Researcher: The target is bleomycin resistance protein: MNASRMNPILPVSDLPHVVAVLTSILGRRATFVDGERWAQFDLGGGRLALAAGGAAEDGPALAVKVSRLDATVARLRADGYRVGDTGRGPHERSATVTVDGATGWSVVLYEPLEP

The starting minibinder is: MEREEARELVRDFLESVKEDGIPSPFKYPTPGGLRYMRELFRALGLSDEVSREFAAVSKDPRRVIEVLEAVLEAVEN

Computed backbone of the complex, before any changes:
Amino acid sequence: MNASRMNPILPVSDLPHVVAVLTSILGRRATFVDGERWAQFDLGGGRLALAAGGAAEDGPALAVKVSRLDATVARLRADGYRVGDTGRGPHERSATVTVDGATGWSVVLYEPLEP
Amino acid sequence: MEREEARELVRDFLESVKEDGIPSPFKYPTPGGLRYMRELFRALGLSDEVSREFAAVSKDPRRVIEVLEAVLEAVEN
């Protein structure tokens, strides 16, 4: 089983407002809020992320946790799909798949780095 | 914020870090995120020394997990 988690990432212009609306809808507070630039709600085994400011510039995305990133990227490219360069952050590797260029959202595949 | 709510948020954050590492597009909490966690720890009745320990380790998911597990153990008694 390659994929284990799907986490929506929604760009927002007014983070405190959206956090307040979602808090009212969900009946719970955000799991974590990082100023006015990021927030998350964990529910049902998934994580909804809200990104604002510079973090919002990547647009809407679905982050998908995979166990074999390089193999997944190679398979997608062999099947003719557009996959960006693999990036490395301090805690994970990732690659962005353009799924529907007309709507401007993407899938971000990520694989945590080994400790 | 109520103590029970703060405990559940810390637990949910701990599980998030265990699953996905440090959340945030910046790959670690910025000052706003550190302040959010401090407010949770204060709601749990913990001293600001806990918040300083969290801040000192906030870039390392394994150490964050250790701090958060210790926090939950301290408040579940």
């Amino acid at each position: 089983m390659n994929a284990s988690r799907m986490n929506p990432i929604l760009p927002v212009s007014d983070l405190p407002h959206v956090v307040a609306v979602l808090t009212s809808i969900l009946g719970r507070r955000a799991t974590f809020v990082d100023g006015e630039r990021w927030a998350q709600f964990d529910l049902g085994g998934g994580r909804l992320a809200l990104a604002a400011g510079g973090a919002a510039e990547d647009g809407p995305a679905l982050a998908v946790k995979v166990s074999r990133l390089d193999a997944t990227v190679a398979r997608l490219r062999a099947d003719g799909y557009r996959v960006g360069d693999t990036g490395r952050g301090p805690h994970e590797r990732s690659a962005t798949v353009t799924v529907d260029g007309a709507t401007g959202w993407s899938v971000v595949l990520y694989e945590p780095l080994e400790p | 914020m109520e103590r029970e709510e703060a405990r559940e948020l810390v637990r949910d954050f701990l599980e998030s870090v265990k699953e996905d590492g440090i959340p945030s597009p910046f790959k670690y909490p910025t000052p706003g995120g550190l302040r959010y966690m401090r407010e949770l720890f204060r709601a749990l009745g913990l001293s600001d020394e806990v918040s300083r320990e969290f801040a000192a380790v906030s870039k390392d998911p394994r150490r964050v997990i250790e701090v958060l597990e210790a926090v939950l153990e301290a408040v579940e008694n």

Modeller: All structures and binding outcomes here are computed, not measured.

Researcher: Binder loop residue K27 rests on target P90, makes a backbone hydrogen bond to H91 and forms a salt bridge with E92. Does K27A leave binding unchanged?

Modeller: Yes, predicted binding is about the same. Alanine loses only the salt bridge, which therefore seems dispensable. The starting design remains the running best.

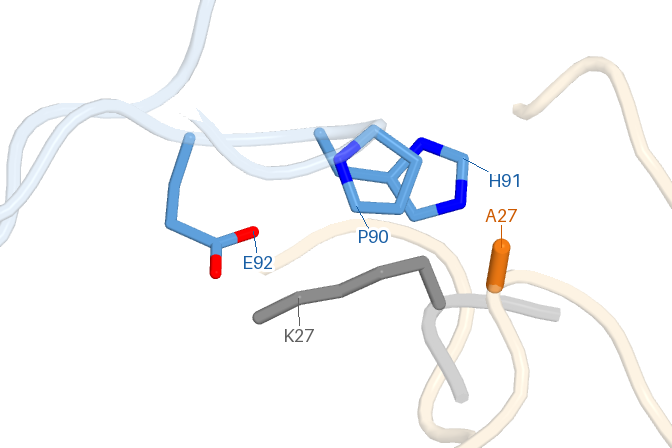
K27A near target P90, H91 and E92, with the old side chain gray, the new one orange and target residues blue. Each close-up shows one of several predicted models, with close polar atoms joined by dashes; the description keeps to bonds found in a majority of the models.

Researcher: Binder S16, in helix 1, hydrogen-bonds to target Q40, while loop residue T30 holds target D34 through packing and hydrogen bonds. Do S16A and T30G make the binder stick better?

Modeller: No, predicted binding is worse. A16 only grazes target Q40 and D42, and G30 keeps just the backbone bond. Losing either hydroxyl could be responsible.

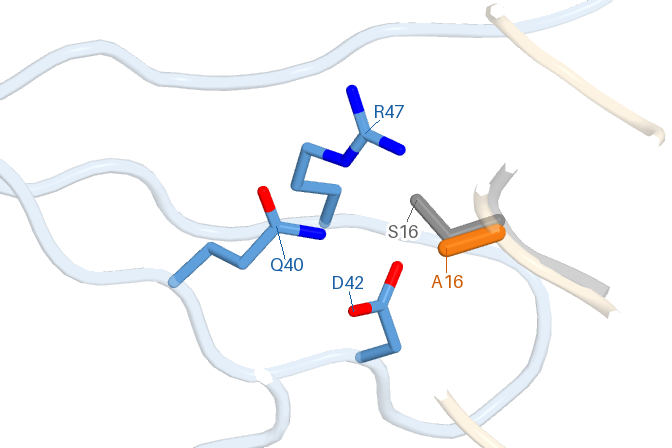
S16A near target Q40, D42 and R47.

Researcher: In binder helix 1, L9 touches target R29, F13 touches T31 and F32, and D20 bonds with R5, R47, K65 and Y110. Verdict on L9P, F13D and D20E?

Modeller: Strongly detrimental in the prediction, with no reliable bound arrangement. Proline may break the helix, aspartate may spoil aromatic packing, and glutamate may overreach, but their effects cannot be separated.

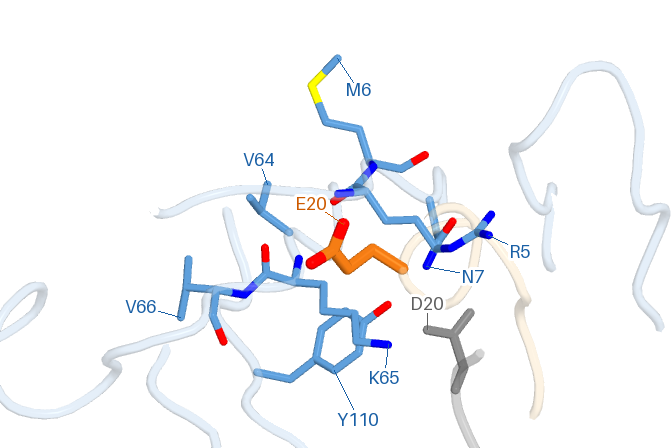
D20E, overlaid on the earlier design's pose, near target R5, K65 and Y110.

Researcher: Binder loop residue P23 lies against target Q40. Does P23Y, together with K27A beside target P90, H91 and E92, leave binding unchanged?

Modeller: No, predicted binding goes up, and this becomes the running best. Y23 meets target F32, while binder F26 and Y28 gain backbone bonds to target H91 and R37. Since K27A alone is neutral, tyrosine probably drives the gain, perhaps by adding aromatic surface and letting the loop resettle.

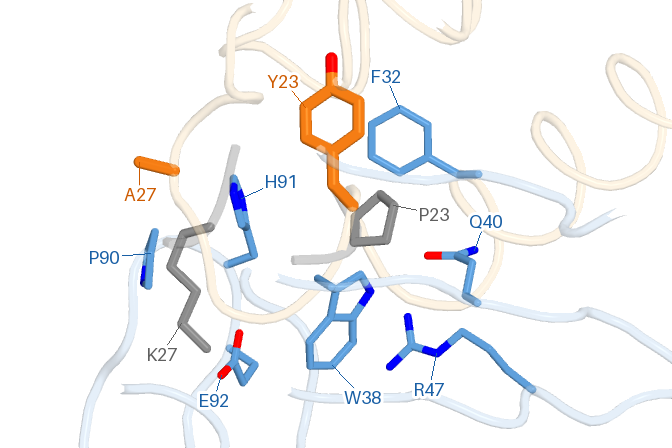
P23Y and K27A near target F32, Q40, P90 and H91.

Researcher: Binder loop residues S24, P25 and F26 all touch target W38, and F26 also contacts R37 and H91. Do S24P, P25L and F26Y improve binding?

Modeller: No, modelled binding weakens. P24 reaches target R47 and Y110, L25 meets a patch including I9, A63 and V108, and Y26 hydrogen-bonds to D34. However, binder I22, A27 and Y28 lose contacts, so the loop may pay for these gains elsewhere.

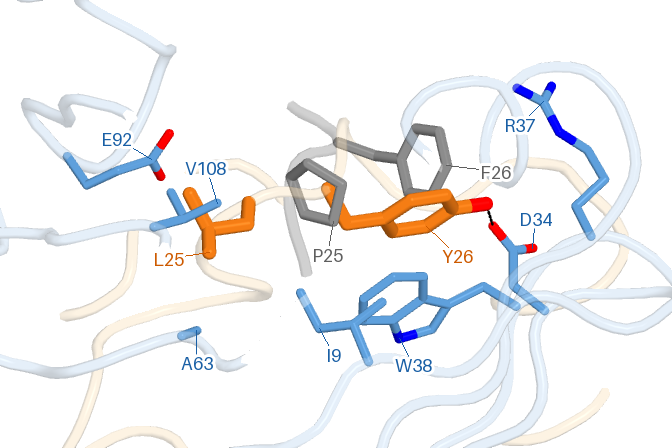
F26Y and P25L near target I9, D34, W38 and V108.

Researcher: Verdict on P25L and F26Y, both beside target W38, with T30G, where threonine grips target D34 and R37?

Modeller: Detrimental, as modelled. L25 finds target I9, A63 and V108, and Y26 leans on W38, but G30 retains only its backbone bond to D34. Flexible glycine may loosen that anchor.

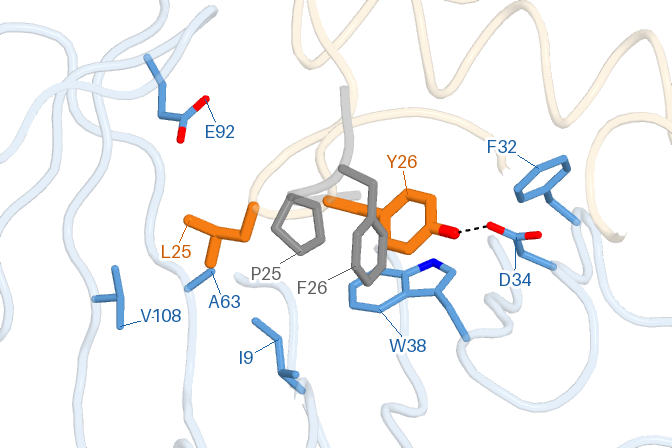
F26Y and P25L near target I9, W38, A63 and V108.

Researcher: Do P25W and T30N, replacing the proline on target W38 and the threonine on D34 and R37, leave binding unchanged?

Modeller: No, predicted binding falls sharply. Both new residues merely brush the target, and the loop loses its bond to target H91. Tryptophan may be too bulky, or asparagine the wrong shape for bonding to D34.

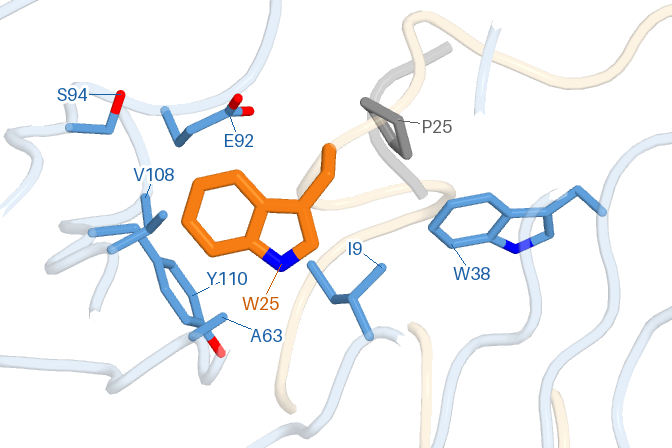
P25W near target I9, W38 and E92.

Researcher: At those same contacts, do P25L and T30G make the binder stick better?

Modeller: No, binding is predicted to be far worse. L25 touches target I9, G30 keeps only its backbone bond, and binder F26 leaves target R37 and W38. The matching variant with F26Y suffers less, suggesting that tyrosine cushions the damage.

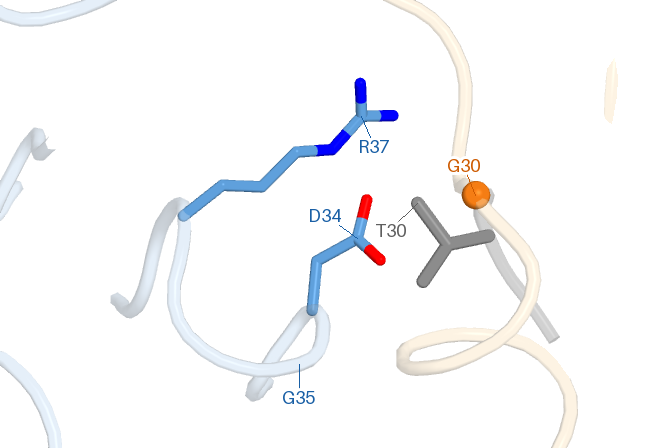
T30G near target D34, G35 and R37.

Researcher: Verdict on S16R and T30F, replacing the hydroxyls that bond to target Q40 and D34?

Modeller: Heavily detrimental in the model, which cannot place the binder confidently. Both swaps put large side chains at small polar sites, so crowding is plausible.

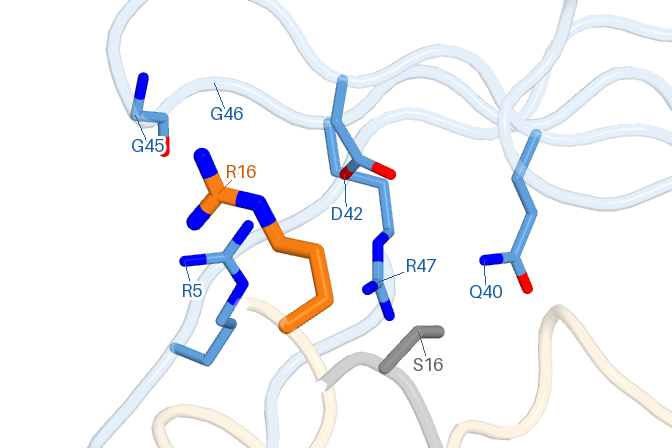
S16R near target Q40, D42 and R47.

Researcher: Binder helix residues E5 and E19 form salt bridges with target R29 and K65, and loop residue I22 touches H91. Do E5H, E19P and I22E leave binding unchanged?

Modeller: No, predicted binding drops steeply, with no dependable pose. Lost charge pairs, a proline in the helix or a charge replacing hydrophobic packing could each contribute.

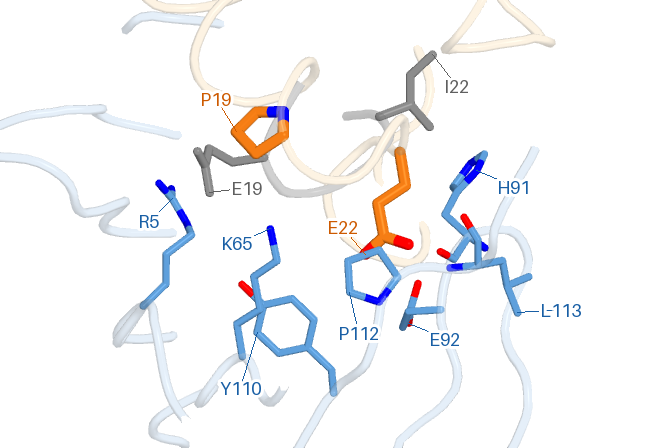
I22E and E19P, overlaid on the earlier design's pose, near target R5, K65 and H91.

Researcher: Binder Y23 sits on target F32, S24 on W38, and R62, in helix 4, on P115. Do Y23R, S24Y and R62K strengthen binding?

Modeller: No, it is expected to weaken. R23 pairs with target D34 but lies near positively charged R37. Y24 reaches target A63, E92 and Y110, and K62 keeps P115. Repulsion and the loop's lost contacts with target H91 may outweigh the gains.

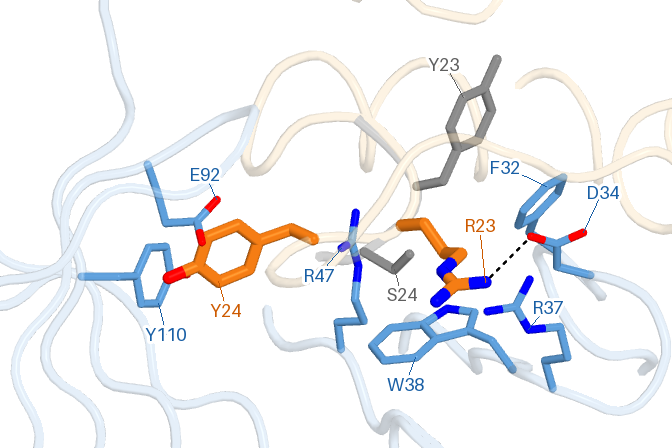
Y23R and S24Y near target D34, R37, W38 and Y110.

Researcher: Verdict on E5L and S16R, where the old residues bond to target R29 and Q40?

Modeller: Severely detrimental by prediction, with no trustworthy complex. Leucine cannot form a salt bridge, and arginine may be crowded or repelled near target R47. Both S16R variants fare badly, though neither isolates that swap.

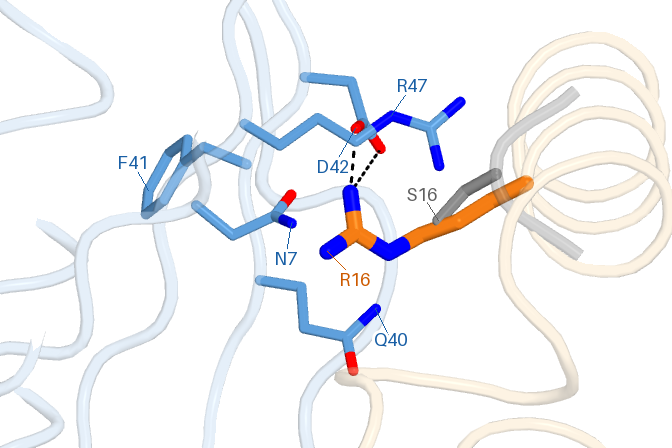
S16R near target N7, Q40, D42 and R47.

Researcher: Binder S24 touches target W38. Does S24P alone leave binding unchanged?

Modeller: Yes, computed binding stays roughly level. Proline only skims target W38, R47, H91 and E92, while binder F26 gains contact with target A55. The loop apparently tolerates stiffening here. The running best still carries just P23Y and K27A.

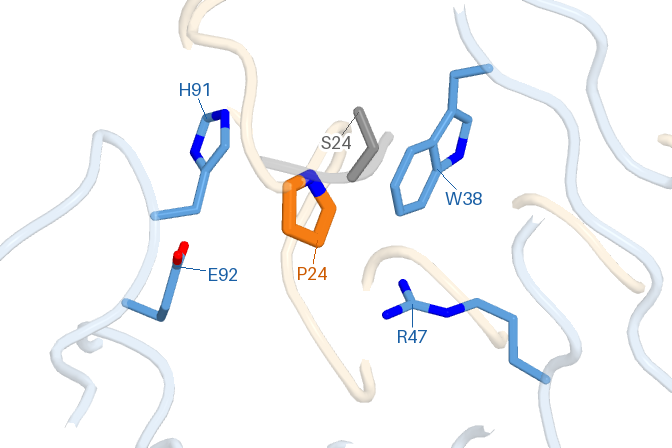
S24P near target W38, R47, H91 and E92.

Researcher: Binder I22 contacts target H91, S24 contacts W38, and F26 contacts R37, W38 and H91. Do I22Y, S24P and F26Y make it stick better?

Modeller: Yes, predicted binding improves, and all three join the running best. Y22 keeps target H91, P24 meets E92 and Y110, and Y26 hydrogen-bonds to D34 while lying against F32 and W38. Binder Y23 also gains target N7, A63 and Y110. The loop seems better seated, though no single swap can take the credit.

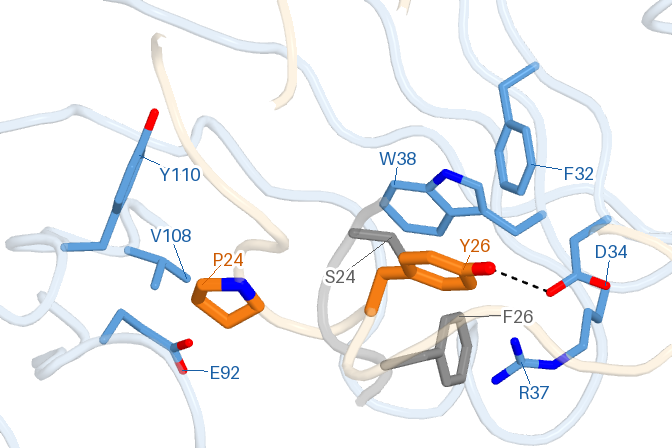
F26Y and S24P near target F32, D34, W38 and Y110.

Researcher: Binder E19 touches target R5 and pairs with K65, P24 touches E92 and Y110, and P25 touches I9 and W38. Verdict on E19Q, P24S and P25E?

Modeller: Very detrimental, according to the prediction. Q19 keeps its packing and backbone bond, but both it and binder D20 lose salt bridges to target K65. S24 and E25 hardly reach the target. Glutamate probably suits neither the hydrophobic patch nor nearby target E92.

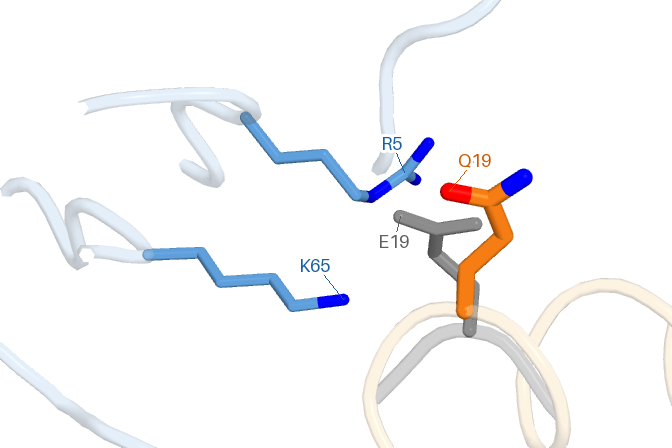
E19Q near target R5 and K65.

Researcher: Does P25L alone, replacing that proline on target I9 and W38, leave binding unchanged?

Modeller: No, predicted binding rises, making this the running best. Leucine nestles against target I9 and V108, plausibly a better hydrophobic fit. Binder E19 takes over the salt bridge to target R5 from D20, and binder Y22 leaves target H91.

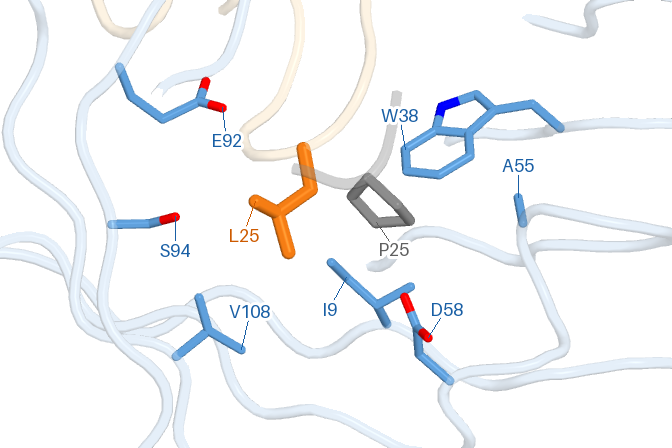
P25L near target I9, W38 and V108.

Researcher: Which design is best overall?

Modeller: The one carrying I22Y, P23Y, S24P, P25L, F26Y and K27A, which has a confidently modelled interface and is predicted to bind far better than the start: MEREEARELVRDFLESVKEDGYYPLYAYPTPGGLRYMRELFRALGLSDEVSREFAAVSKDPRRVIEVLEAVLEAVEN

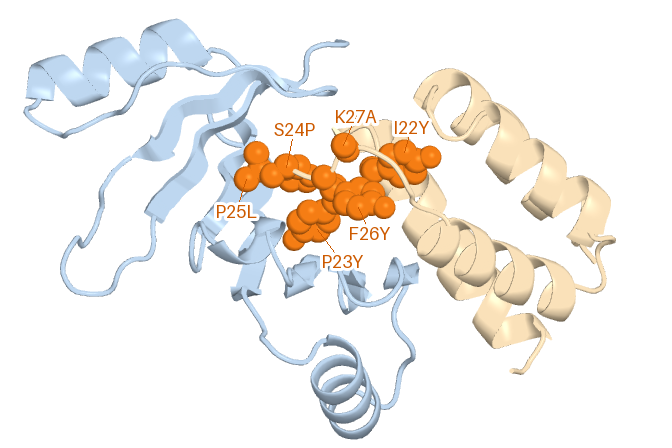
The final complex, with the target pale blue, the binder pale orange and side chains that differ from the start as orange spheres.

Researcher: What does this target want from a binder?

Modeller: The predictions favor a loop that brings aromatic and hydrophobic side chains to the target's strands. Binder Y23 lies among target I9, W38 and Q40 and hydrogen-bonds to the backbone of P8, R47 and A49. Binder P24 covers target A63 and Y110, L25 covers I9 and V108, and Y26 combines ring packing with a bond to D34.

These choices depend on one another. The losing S24P, P25L and F26Y variant differs from the best design only by lacking I22Y. Binder Y22 therefore matters in this setting, although its direct contacts do not explain why.

Around the loop, the predictions favor keeping small hydroxyl side chains at binder 16 and 30, facing target Q40 and D34, and acids at 19 and 20, facing target R5, R47 and K65. Binder L9 and F13 supply hydrophobic packing, while the lysine at 27 is expendable. Judging from combined swaps, avoid prolines in helix 1, charges at 22, 23 or 25, tryptophan at 25, and either enlarging or trimming S16 and T30.